Engineer: What surface does this minibinder cover on its target, a thioesterase from Bacillales?

Target: MKTIPDVDVYVRFCETDAGGHVSNTSYFCYLEEARTKFFTDIHFGFEQANEERSFILARTECDFIAQAYAAQTLTVKSWIEHIGTKSFTLLHEIYEKKTDTLLARGRAVVVCFNFIEQRSVGIFPELRRTLREYIDTGSAQEV

Starting binder: GPNEPGKSIRVDIDIDARGPLPLFTIRVRARTPQDLDAVADLARRVLYALGWEVVSDRAVPASPDGTEVTVNASARRR

Computed backbone of the complex, before any changes:
Amino acid sequence: MKTIPDVDVYVRFCETDAGGHVSNTSYFCYLEEARTKFFTDIHFGFEQANEERSFILARTECDFIAQAYAAQTLTVKSWIEHIGTKSFTLLHEIYEKKTDTLLARGRAVVVCFNFIEQRSVGIFPELRRTLREYIDTGSAQEV
Amino acid sequence: GPNEPGKSIRVDIDIDARGPLPLFTIRVRARTPQDLDAVADLARRVLYALGWEVVSDRAVPASPDGTEVTVNASARRR
């Protein structure tokens, strides 16, 4: 079983608000950066998609747990929560790298989509096979 | 503020690509009232990361208390 690589992001001053902490928009950008890198790594990015074999982000959500500040490095950890018929769900956690403090949790639902027919479709067979390499079964990892 | 600990934001995205220019409906749901301009900016950035350049957008309240906002956007593939 493979592990989705962590993604480090550096918090720039412009990503903070008047209170000096990272804005909600910036947290979503960090989650998106991690997802984009994963999709590129597995050859499922928007550059590899075509009108019949594409995807949409049907849902993204973020629970804010603690504040982040400019000049910190954040680590985005990611893993597959669920693989459905037409969709798969990614979980994310964002940590302050130096202290290992949990800052936020994210979830994203990605749906395979045919833009020609304007409808969701089953996860493409190659993609499903690749995604299964990353699913956390717990028991399989302990051996 | 909107990024206070213990808060959450959910974004649901729907697309109608049957016309000459895809139309997106982005529904943002939070526990606190949301600023329309901030939500529109979030929607544009999410779509951009998915490979879409927003041509026009409009954010409107979707609930009386301001905790739900709908963004209607037209976009082209970049």
């Amino acid at each position: 079983m493979k592990t989705i690589p962590d993604v480090d992001v550096y918090v720039r001053f412009c990503e903070t608000d008047a209170g000096g902490h990272v804005s909600n928009t910036s947290y979503f950008c960090y989650l998106e950066e991690a997802r984009t890198k994963f999709f590129t790594d597995i050859h499922f990015g928007f550059e590899q998609a075509n009108e019949e074999r594409s995807f949409i982000l049907a849902r993204t959500e973020c629970d804010f747990i603690a504040q982040a500040y400019a000049a910190q490095t954040l680590t985005v950890k990611s893993w597959i929560e669920h693989i459905g018929t037409k969709s798969f769900t990614l979980l994310h956690e964002i940590y302050e790298k130096k202290t290992d403090t949990l800052l936020a949790r994210g979830r994203a639902v990605v749906v395979c989509f045919n833009f020609i027919e304007q409808r969701s479709v089953g996860i493409f067979p190659e993609l499903r096979r690749t995604l299964r390499e990353y699913i956390d079964t717990g028991s399989a990892q302990e051996v | 503020g909107p990024n206070e600990p213990g808060k959450s934001i959910r974004v649901d995205i729907d697309i109608d690509a049957r016309g000459p220019l895809p139309l997106f409906t982005i529904r943002v749901r939070a526990r606190t009232p949301q600023d329309l301009d901030a939500v529109a900016d979030l929607a544009r950035r999410v779509l951009y990361a998915l490979g879409w350049e927003v041509v026009s957008d409009r954010a409107v309240p979707a609930s009386p208390d301001g905790t739900e906002v709908t963004v209607n956007a037209s976009a082209r593939r970049r």

Analyst: An exposed strand edge and the helix beside it. The binder's first strand pairs with the target backbone from Ala58 to Phe64, while its helix lies against target Thr25, Phe28 and Glu32. All structures and binding outcomes here are computational estimates, not measurements.

Engineer: What does the binder edit Asp57→Ser do?

Analyst: It comes out behind in the prediction. Neither residue at this third-strand position holds a target contact, and the small rearrangements elsewhere offer no clear explanation.

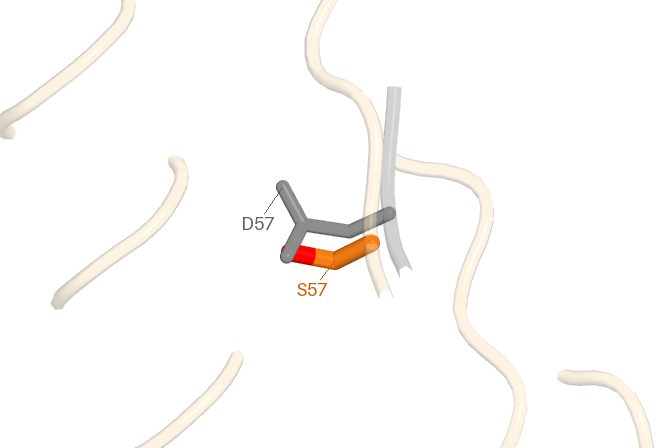
Asp57→Ser, with no target residue nearby; close-ups show old side chains in gray, new ones in orange and target residues in blue. Only one of the repeated predictions is pictured each time, with dashes for its possible hydrogen bonds; the text follows the consensus of the predictions, so the two can differ.

Engineer: And Ile15→Thr, in the loop after the first strand?

Analyst: Predicted binding is about level, so the starting design remains the incumbent. Isoleucine rests against target Ile56, Phe113 and Phe115, with a backbone hydrogen bond to Gln118. Threonine only grazes Gln118, suggesting those contacts are dispensable here.

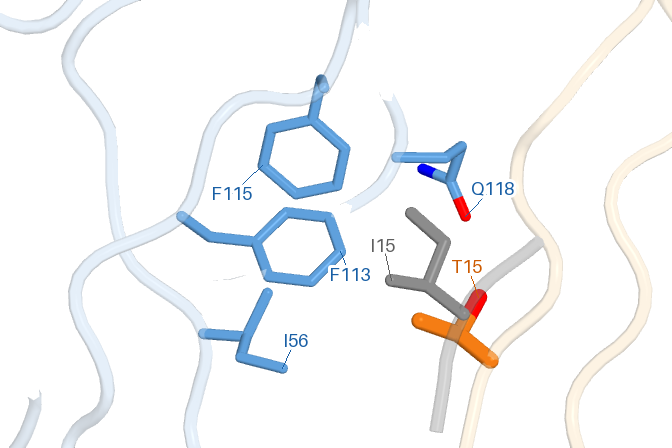
Ile15→Thr with target Ile56, Phe113, Phe115 and Gln118.

Engineer: What about Ile13→Leu, in the first strand?

Analyst: That mutant is a far poorer predicted binder. Isoleucine contacts target Leu57 and pairs with the Ala58 backbone; with leucine, the binder has no reliable placement. Hydrophobicity alone apparently isn't enough.

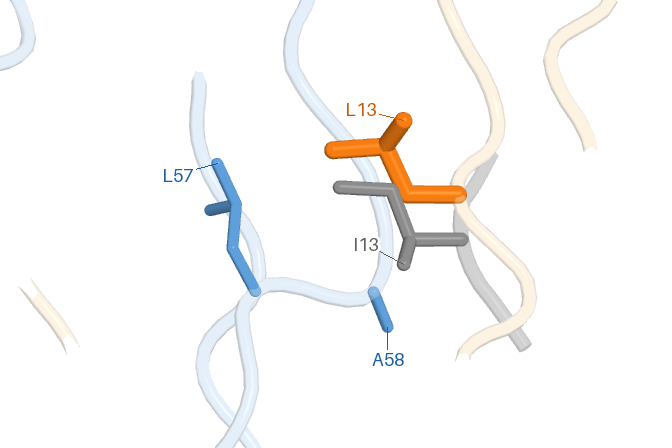
Ile13→Leu with target Leu57 and Ala58.

Engineer: Suppose Ala17→Tyr, Leu50→Phe and Arg77→Trp come together?

Analyst: They are predicted to weaken binding. Loop residue 17 adds target Phe113; helix residue 50 reaches beyond target Leu57 to Phe39, Phe55 and Val110; strand residue 77 settles against target Ala49, Asn50 and Phe115. But the binder shifts and loses contacts elsewhere. Added bulk may displace it, though no single edit can be blamed.

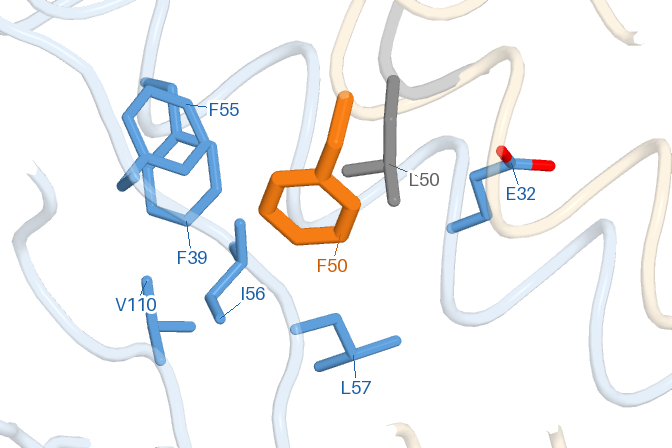
Leu50→Phe with target residues including Phe39, Phe55, Leu57 and Val110.

Engineer: How does Ala17→Gly fare?

Analyst: Far behind in the prediction. Alanine's contact with target Phe115 and backbone hydrogen bond to Gln118 disappear, the binder moves, and its Ile13 leaves target Leu57. Glycine may make the loop too flexible.

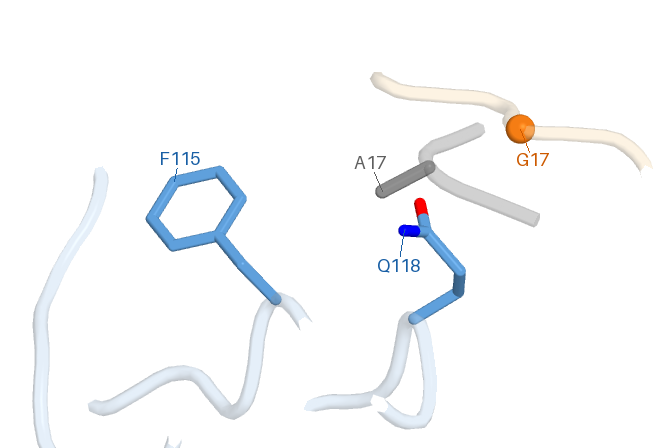
Ala17→Gly with target Phe115 and Gln118.

Engineer: And Lys7→Ser, Ile9→Leu and Arg45→Pro together?

Analyst: Predicted binding is much weaker, with no dependable pose. Originally, binder Lys7 and Ile9 pair with target Phe64 and Cys62, and binder Arg45 touches target Thr25. Proline could disrupt the binder's helix, but its effect isn't isolated.

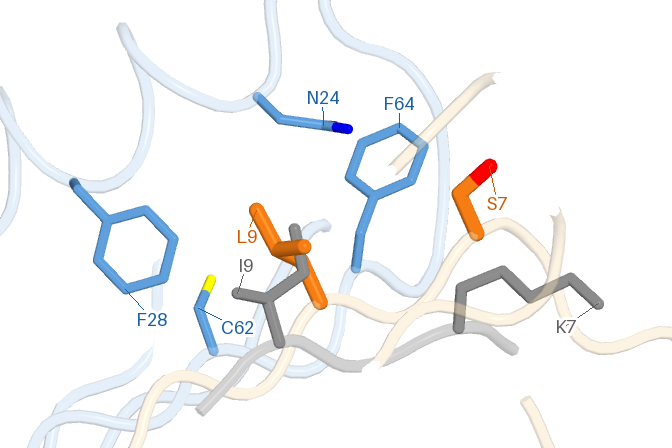
Ile9→Leu and Lys7→Ser with target Asn24, Phe28, Cys62 and Phe64.

Engineer: What about Ile9→Val alone?

Analyst: It is a poorer predicted binder. Valine keeps the backbone pairing and the contacts with target Phe28 and Phe64, but loses Asn24. Isoleucine's extra carbon probably fills this spot better.

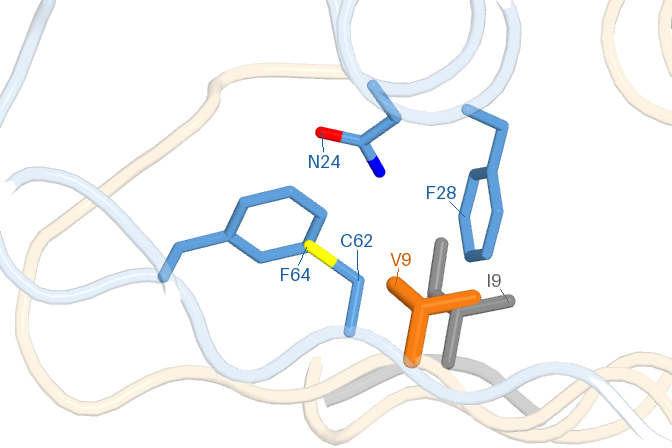
Ile9→Val with target Asn24, Phe28, Cys62 and Phe64.

Engineer: And Ile9→Val with Pro2→Ala and Gly6→Pro?

Analyst: This also comes out behind the incumbent in the prediction. Valine again misses target Asn24, which loop residue 2 stops brushing. Proline, lacking an amide hydrogen, suits strands poorly, and position 6 loses its backbone bond to target Phe64.

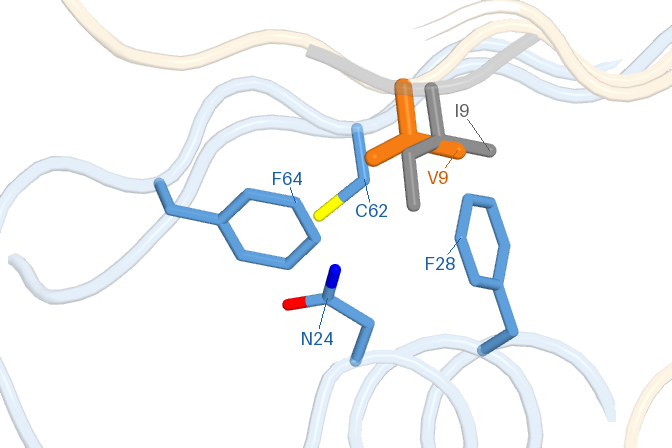
Ile9→Val in the combined mutant, with target Asn24, Phe28, Cys62 and Phe64.

Engineer: What happens with Val11→Asn?

Analyst: It is predicted to weaken binding sharply. Valine sits mid-strand against target Phe28 and Thr60, pairing with the latter's backbone. The mutant cannot be placed with confidence, plausibly because burying a polar amide there is costly.

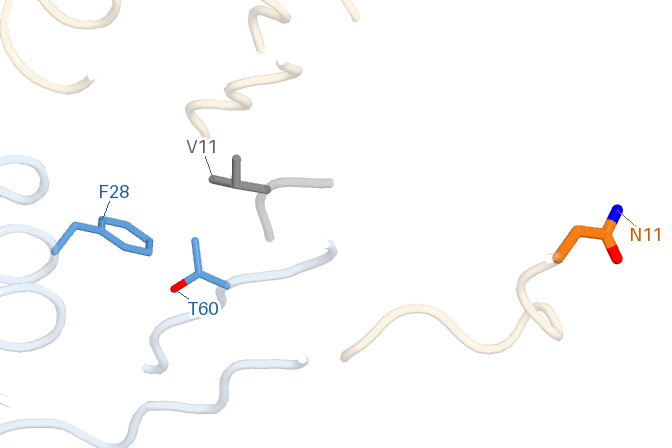
Val11→Asn laid onto the earlier pose, with target Phe28 and Thr60.

Engineer: And next door, Asp12→Trp?

Analyst: Predicted binding is weaker. A salt bridge to target Arg59 gives way to contact with Glu61, and the strand slips: binder Ile9 now pairs with target Phe64, and binder Val11 with target Cys62. The charge pair may help set the register.

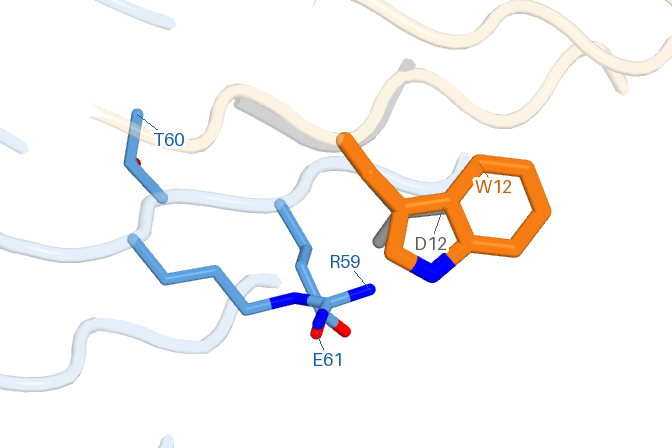
Asp12→Trp, the old binder laid onto the new pose, with target Arg59, Thr60 and Glu61.

Engineer: What does Pro22→Ala do, in the second strand?

Analyst: It comes out far ahead in the prediction and becomes the incumbent. Neither residue holds a target contact. Binder Leu50 gains target Glu32 and binder Trp52 loses target Phe115, which hardly explains it. Perhaps replacing proline steadies the binder's own sheet.

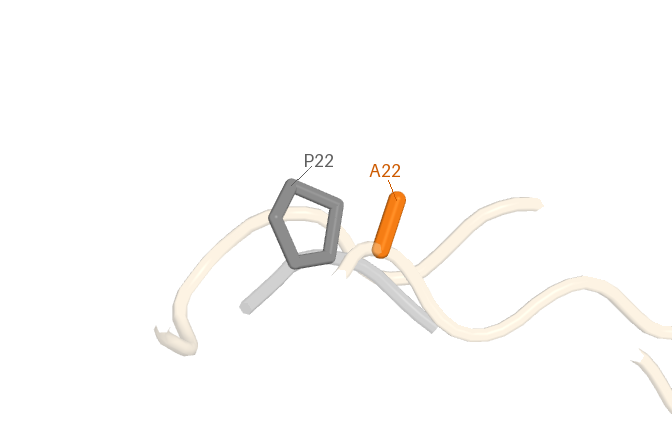
Pro22→Ala, with no target residue close enough to draw.

Engineer: From there, Gly6→Leu?

Analyst: It is a better predicted binder, and the edit carries forward. In the incumbent, glycine only skims target Phe64; leucine bonds to that backbone and leans on target Ile65. Binder Lys7 also gains a hydrogen bond to target Asn24. A less flexible residue may firm up the strand's start.

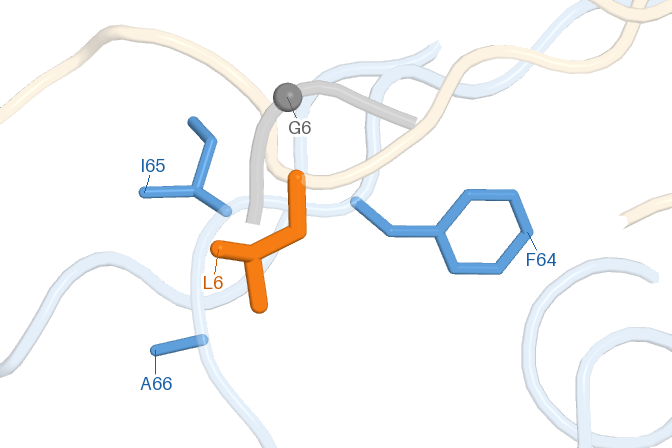
Gly6→Leu with target Phe64, Ile65 and Ala66.

Engineer: How about Lys7→Ile?

Analyst: Predicted binding is essentially unchanged, so lysine stays. Isoleucine loses the hydrogen bond to target Asn24 but keeps both packing and backbone pairing with Phe64, which may matter more.

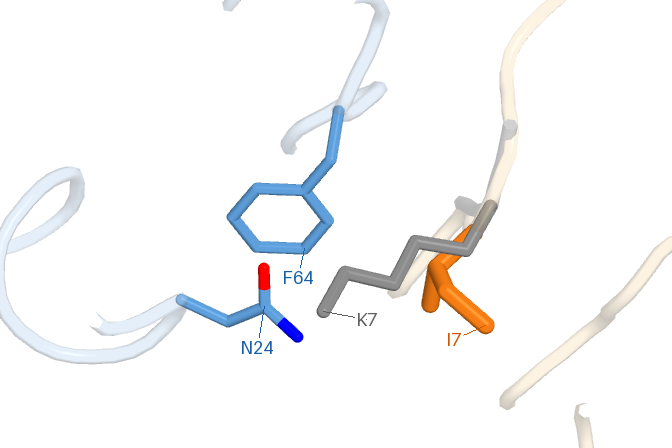
Lys7→Ile with target Asn24 and Phe64.

Engineer: And Leu6→Met, Arg10→Ala and Ala49→Val?

Analyst: Together they fall behind in the prediction. Methionine keeps target Ile65 but loses the Phe64 backbone bond. Alanine at 10 removes a like charge near target Arg59, yet gives up most of the packing against Arg59 and Glu61. Helix residue 49 still meets target Glu32. Either loss could contribute.

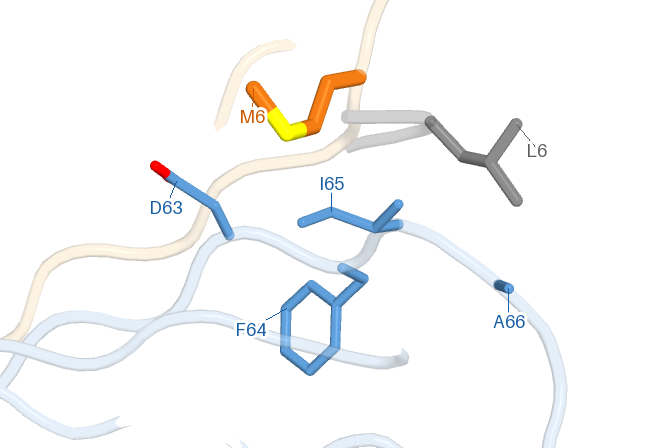
Leu6→Met with target Asp63, Phe64, Ile65 and Ala66.

Engineer: What about Ile13→Phe?

Analyst: The prediction is roughly a tie, and the incumbent stands. Phenylalanine retains isoleucine's contacts and adds packing against target Ala58 and Thr60. There seems to be room for bulk, which leaves leucine's result on the starting design unexplained.

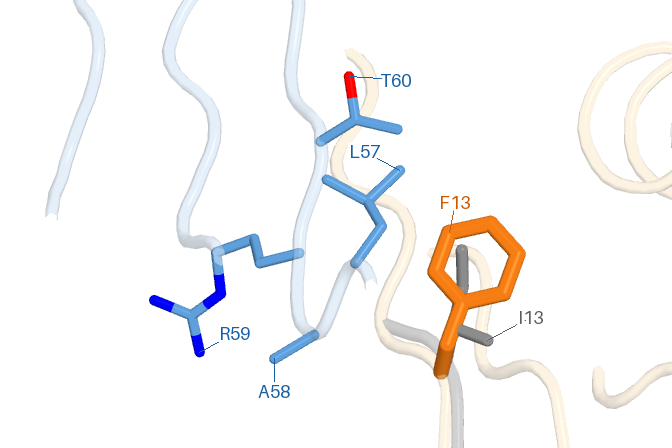
Ile13→Phe with target Leu57, Ala58, Arg59 and Thr60.

Engineer: Suppose Pro5→Phe, Leu6→Tyr and Val11→Asn are combined?

Analyst: Predicted binding is far weaker. The old residues engage target Asp63, Phe64, Ile65, Phe28 and Thr60, whereas the mutant finds no convincing placement. Val11→Asn does that alone on the starting design, so it may suffice here.

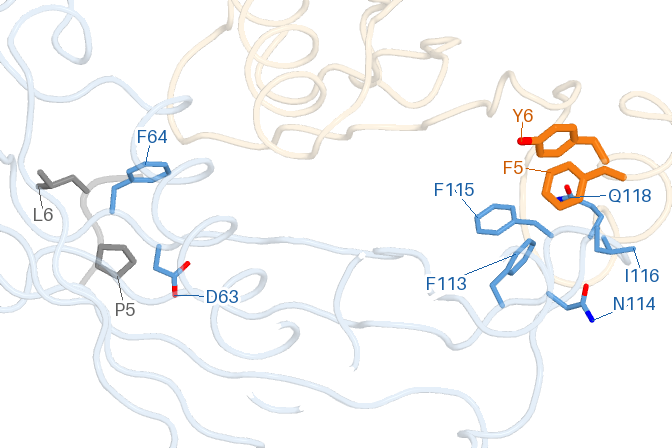
Leu6→Tyr and Pro5→Phe laid onto the earlier pose, with target residues including Asp63, Phe64, Phe113 and Phe115.

Engineer: And Leu6→Asn, Ile13→Arg and Val54→Ala?

Analyst: They are predicted to strengthen binding, and all three enter the incumbent. Asparagine lets go of target Ile65 but keeps the Phe64 backbone bond. Arginine still pairs with target Ala58 and trades Leu57 for Ile56, perhaps using its long aliphatic stem. Third-strand residue 54 has no lasting target contact either way.

Elsewhere, binder Val46 gains target Thr25 and Phe28 as binder Val11 leaves Phe28, and binder Ile15 exchanges target Phe115 and Gln118 for Ala58. The credit belongs to the combination.

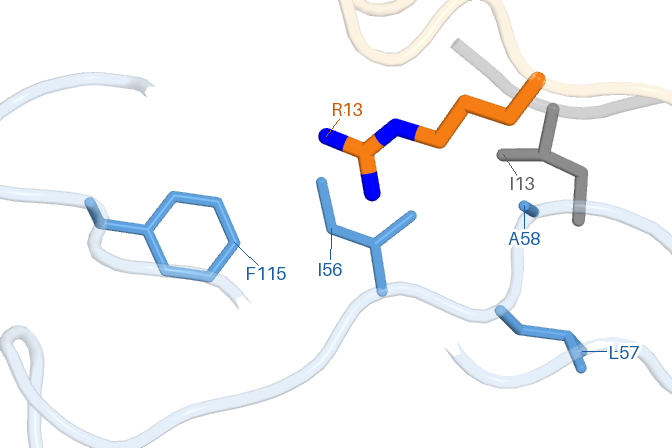
Ile13→Arg with target Ile56, Leu57, Ala58 and Phe115.

Engineer: What does Ser8→Thr do?

Analyst: It leaves predicted binding about the same, so serine stays. Both strand residues carry a hydroxyl and hydrogen-bond to target Asp63; the extra methyl seems to add nothing.

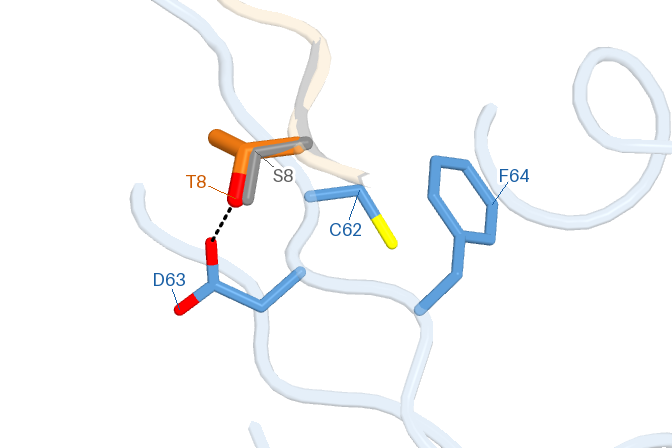
Ser8→Thr with target Cys62, Asp63 and Phe64.

Engineer: And Ala17→Ser?

Analyst: It is about level in the prediction and isn't kept. By now alanine merely brushes target Gln118, and serine makes no consistent contact, so little appears to be at stake.

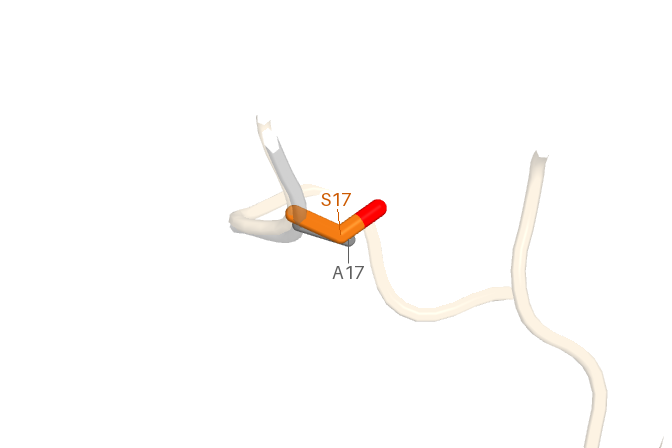
Ala17→Ser, with no target residue close enough to draw.

Engineer: Which design is best overall?

Analyst: The incumbent carrying Gly6→Asn, Ile13→Arg, Pro22→Ala and Val54→Ala. It is a far better predicted binder than the start, with a confidently modelled interface.

Final binder: GPNEPNKSIRVDRDIDARGPLALFTIRVRARTPQDLDAVADLARRVLYALGWEAVSDRAVPASPDGTEVTVNASARRR

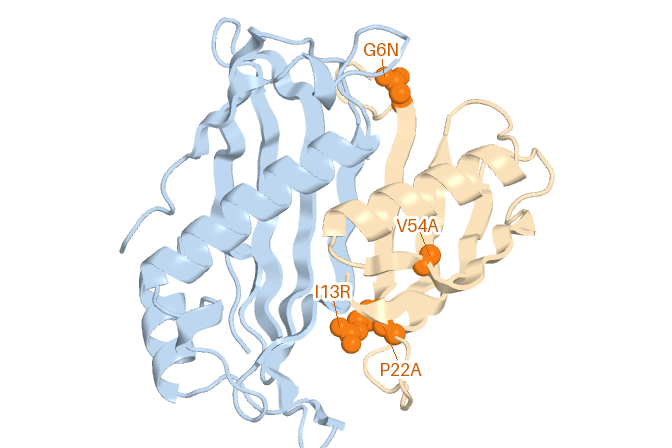
The final complex, with the target pale blue, the binder pale orange and side chains that differ from the start as orange spheres.

Engineer: So what does this target want from a binder?

Analyst: The predictions favor a strand, binder positions 6 to 13, paired in register with target Ala58, Thr60, Cys62 and Phe64. On the binder, they favor isoleucine at 9 against target Phe28 and Phe64, valine at 11 against target Thr60, and aspartate at 12 opposite target Arg59. Nonpolar binder Val46 and Leu50 cover target Phe28 from the helix, and alanine is preferred to proline at binder position 22, away from the interface.

Other binder positions allow more variety: leucine or asparagine at 6 and lysine or isoleucine at 7, all preserving backbone pairing, and serine or threonine at 8. Position 13 accepts isoleucine, phenylalanine or, alongside other edits, arginine.

The predictions argue against shortening 9 to valine, asparagine at 11, tryptophan at 12, leucine at 13, glycine at 17 and serine at 57. Extra aromatic contacts bring no predicted benefit in these mutants, so keeping the paired strand in place appears to come first.